# Side-chain changes in a minibinder against a rice Rx N-terminal domain-containing protein

Target, an Rx N-terminal domain-containing protein from Oryza (possibly one domain of it): MMNEAEREAVAIQLGWISDLLADTERLIASNRGYARDLLESIDDDTCPFTFAEIQDEIRDLRESRAVDAALDGIKEMLDDVRAILTRASSHGASSRSCN

Starting design, an 83-residue minibinder: MKSPFEFVIQLLANLAQLIKAVKKMKDLSSKDRKKIKKILKKIFAALKKIWKKFSKIKPPSPELEKEYKKQVKKVEKLLKELD

The site is a helical, largely hydrophobic surface with charged edges. Binder helix 1 runs along target V10, I17, L20 and L27, while helix 2 follows target I84, M77, I74 and V67, with R87 at one end and E63 at the other. All structures and binding outcomes here come from computation, not experiment. Each variant is made from, and compared with, the current lead, initially the starting design.

## 1. K24->E and I36->F

With K24->E in helix 1 and I36->F in helix 2, the design is predicted to bind far worse. Binder K24 only grazes target E6, whereas I36 rests against target I84 and L85. The variant cannot be placed reliably, so its contacts are unknown. The ring may be too bulky, or the glutamate may repel E6, but neither effect is isolated.

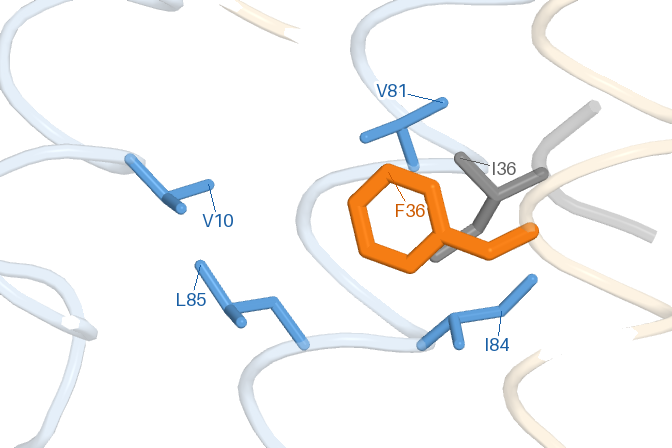
Binder I36->F near target V10, V81, I84 and L85, with the old side chain gray, the new one orange and target residues blue. The close-ups each come from a single predicted structure, whose polar contacts are dashed; the text goes by what most predictions agree on, which may be fewer bonds.

## 2. D32->N

The modelled interaction gets weaker with D32->N in helix 2. Binder D32 lies against target I84 and forms a salt bridge with R87. Asparagine, similar in shape but neutral, keeps the packing and loses the bridge, which suggests that the charge matters.

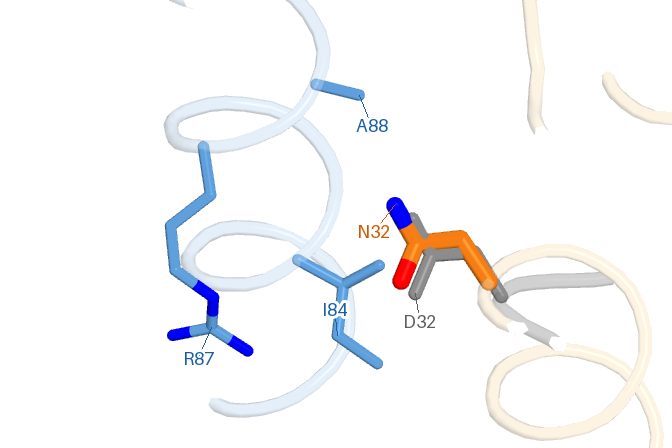
Binder D32->N beside target I84, R87 and A88.

## 3. D32->S

D32->S is predicted to bind worse. The short serine gives up the bridge to target R87 and only brushes I84 and A88. Elsewhere, binder M1 reaches target L27, and binder D27 leaves target N3. The missing charge, shared with asparagine, is the simplest explanation.

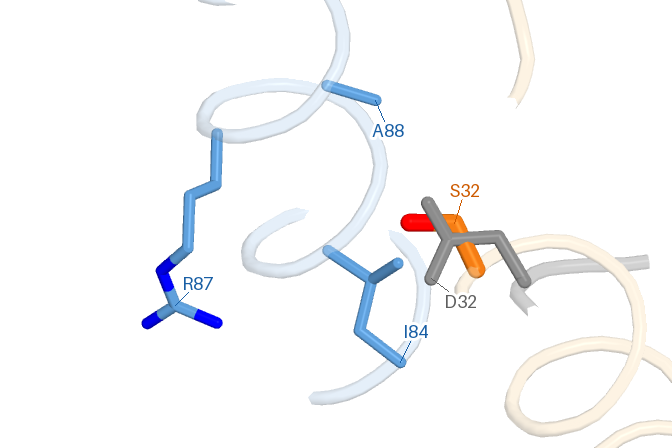
Binder D32->S with target I84, R87 and A88.

## 4. V22->I

V22->I in helix 1 leaves predicted binding about the same. Both branched side chains sit against target V10, and the extra carbon finds no new partner. The change is not kept.

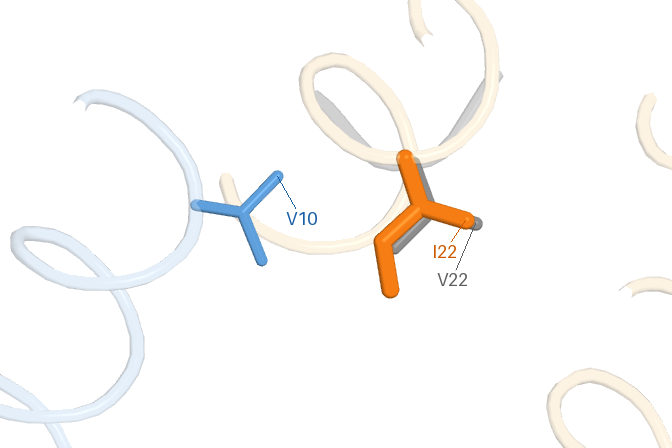
Binder V22->I next to target V10.

## 5. L15->M and A21->I

The modelled interface is essentially as good with L15->M and A21->I, both in helix 1, as without them. Binder position 15 only skims target I17 either way. I21 adds target A9 to alanine's contact with V10, but binder V22 and M25 lose touch with V10, so gains and losses may cancel.

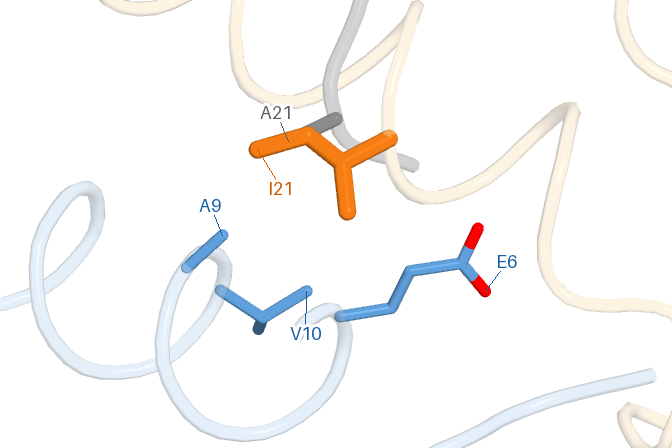
Binder A21->I near target E6, A9 and V10.

## 6. M25->E and K53->N

Combining M25->E in the loop with K53->N in helix 2 makes the modelled interface deteriorate. Binder M25 contacts target R7, V10 and L85, and glutamate trades these for target M2. Binder K53 lies along target A66 and V67, which the shorter asparagine scarcely reaches. Either loss of nonpolar packing could be responsible, despite new contacts from binder L28 to target L85 and binder K56 to target E63.

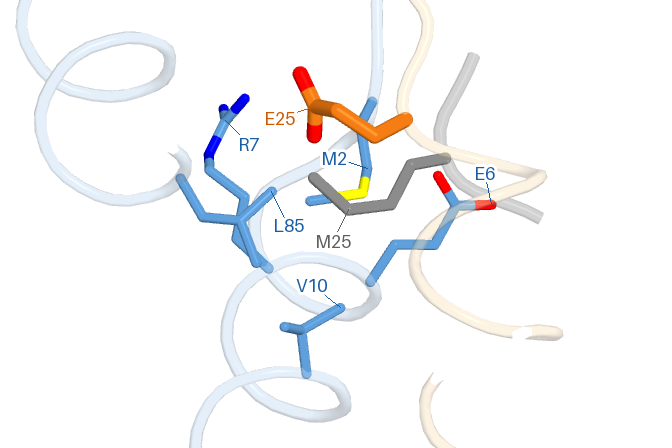
Binder M25->E among target M2, E6, R7, V10 and L85.

## 7. S3->Q

Predicted binding hardly moves with S3->Q, just ahead of helix 1. The longer glutamine settles against target L27, which serine only grazes, but this peripheral contact appears to be worth little.

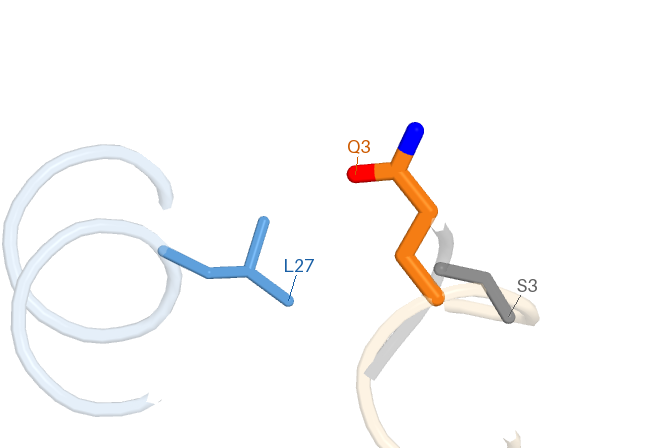
Binder S3->Q beside target L27.

## 8. S3->V and A21->I

The variant with S3->V and A21->I is predicted to bind about as well as the current lead. Binder V3 has no lasting target contact, and position 21 shifts from target V10 to A9 and Q13. Hydrogen bonds appear from binder K2 to target N31 and binder N14 to target Q13. Possibly offsetting these, binder F7 loses target L20, and binder V22 and M25 lose target V10.

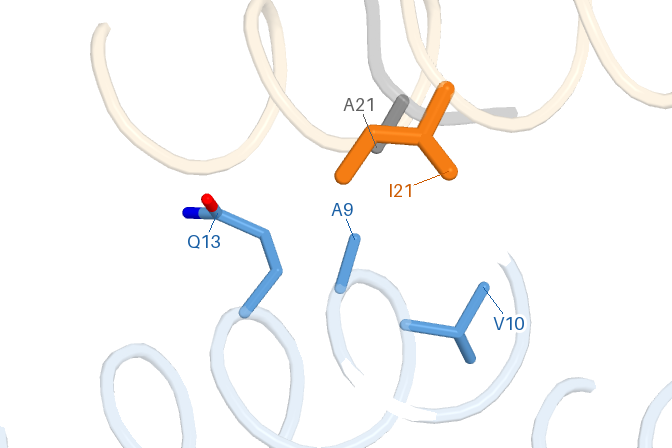
Binder A21->I with target A9, V10 and Q13.

## 9. D32->Y and F54->L

D32->Y and F54->L, toward opposite ends of helix 2, make the modelled interaction much weaker. In the current lead, D32 meets target I84 and R87, and F54 spans target I28 and V67. No dependable arrangement emerges for the variant. Tyrosine removes the charge, as in variants 2 and 3, and leucine may underfill the ring's space, but their shares of the loss are unknown.

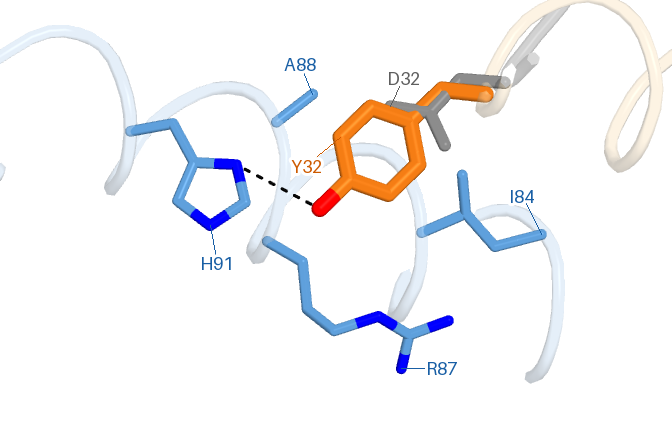
Binder D32->Y near target I84, R87, A88 and H91.

## 10. A46->S

The modelled interaction holds steady with A46->S, midway along helix 2. Serine contacts target I74 just as alanine does, so a small polar group seems tolerable here, though it brings no advantage.

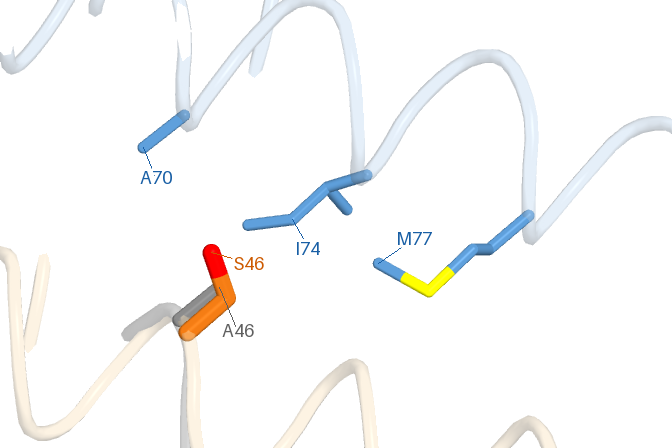
Binder A46->S facing target A70, I74 and M77.

## 11. Q17->N

Q17->N in helix 1 makes no appreciable difference to predicted binding. Both amides make only glancing contact with target Q13, so shortening the side chain probably sacrifices little.

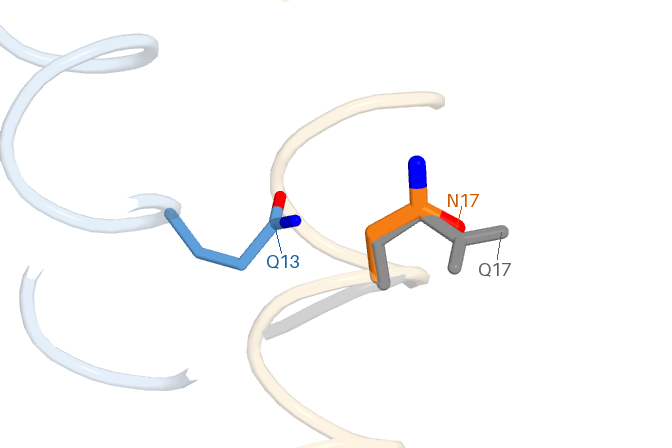
Binder Q17->N next to target Q13.

## 12. F7->W and I39->V

The modelled interface deteriorates sharply with F7->W in helix 1 and I39->V in helix 2. Binder F7 covers target L20, D23, T24 and L27, and the larger tryptophan loses T24. The smaller V39 keeps target M77 and V81 but loses D80, while binder K35 comes away from target I84. A poorer fit on either helix is plausible, although these modest losses do not fully explain so large a drop.

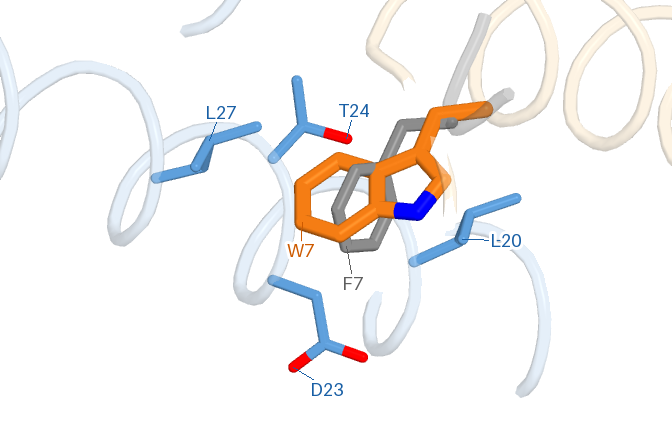
Binder F7->W against target L20, D23, T24 and L27.

## 13. P4->Q and L11->F

Together, P4->Q and L11->F in helix 1 leave the modelled interaction about level. Binder F11 keeps leucine's contacts with target L20 and L21 and adds I17 and T24. Binder Q4 exchanges proline's packing against target L27 for faint contacts with L27, I28 and N31. The two changes may offset each other, or both may be neutral.

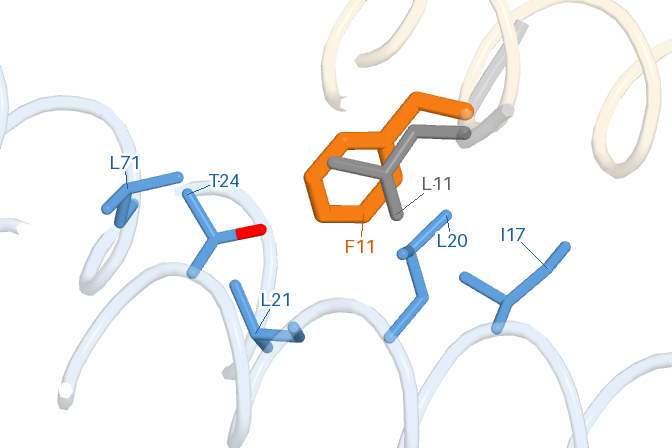
Binder L11->F among target I17, L20, L21, T24 and L71.

## 14. M25->I

With M25->I in the loop, predicted binding is roughly unchanged. Isoleucine retains target V10 but loses R7 and L85, while binder I36 picks up target V81. Methionine's full reach thus seems dispensable when another hydrophobic residue replaces it. The starting design remains the current lead.

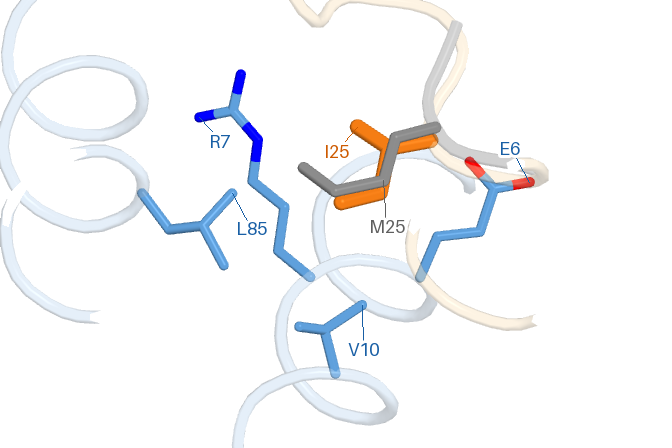
Binder M25->I near target E6, R7, V10 and L85.

## 15. A21->K

A21->K in helix 1 is predicted to bind better, and this variant becomes the current lead. Where alanine touches target V10, lysine lies along A9 and Q13 and hydrogen-bonds to Q13. Binder N14 also gains hydrogen bonds to Q13, including one involving backbone, and meets target L20 as binder F7 leaves it.

Variant 8, with isoleucine here, shows similar packing and N14 hydrogen bonds without a net benefit. The difference may lie in lysine's own hydrogen bond, or in a flexible chain that lets binder V22 and M25 stay on target V10.

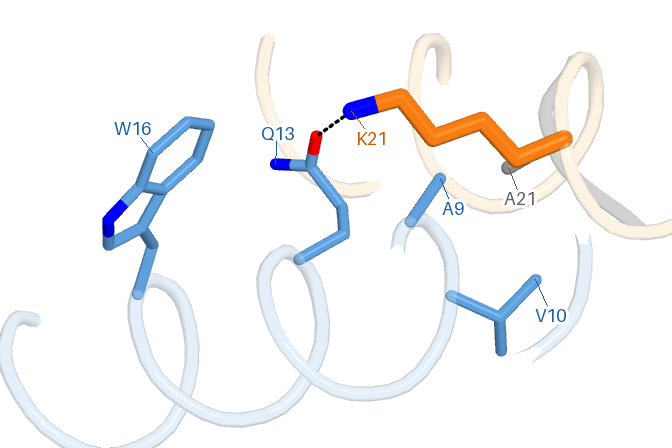
Binder A21->K with target A9, V10, Q13 and W16.

## 16. K53->S and I57->V

The modelled interaction gets stronger when K53->S and I57->V are added in helix 2, and both are kept. In the current lead, K53 forms a salt bridge with target E63 and lies along A66 and V67. Serine instead sits against E63 and hydrogen-bonds to it. Binder V57 keeps isoleucine's contact with E63 and adds target D60, and binder K56 gains packing against E63. Smaller side chains may let this end of the helix nestle against the acidic patch, but neither change is tested alone.

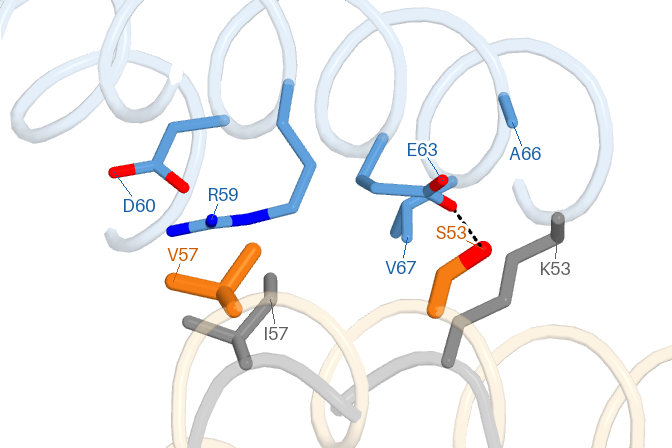
Binder K53->S and I57->V beside target R59, D60, E63, A66 and V67.

## The resulting design and what the target wants

The best design is variant 16, which carries A21->K, K53->S and I57->V. It is predicted to bind far better than the starting design, and its interface is modelled with confidence.

Final sequence: MKSPFEFVIQLLANLAQLIKKVKKMKDLSSKDRKKIKKILKKIFAALKKIWKSFSKVKPPSPELEKEYKKQVKKVEKLLKELD

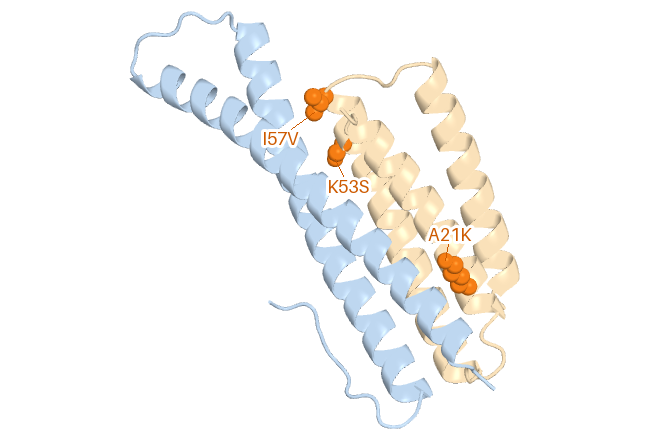
The final complex, with the target pale blue, the binder pale orange and side chains that differ from the start as orange spheres.

The predictions favor a hydrophobic face built from two helices. Binder F7, L11 and L18 cover the target from L14 to L27, while binder I36, I39, I43, L47, I50 and F54 follow it from L85 to V67. Every large predicted loss involves a size change at binder position 7, 36, 39 or 54. These residues are best preserved, although that evidence comes only from paired changes.

Around this face, the predictions favor well-placed polar groups: a long hydrogen-bond donor at binder position 21 joining N14 at target Q13, and the compact S53 and V57 pair, alongside K56, near target D60 and E63. Aspartate is preferred at binder position 32 over neutral replacements, although its salt bridge to target R87 is absent from the final model. Binder position 25 accepts methionine or isoleucine, whereas glutamate there combined with asparagine at 53 is best avoided. Extra bulk at binder positions 3, 11 and 22 brings no predicted gain in the variants tried.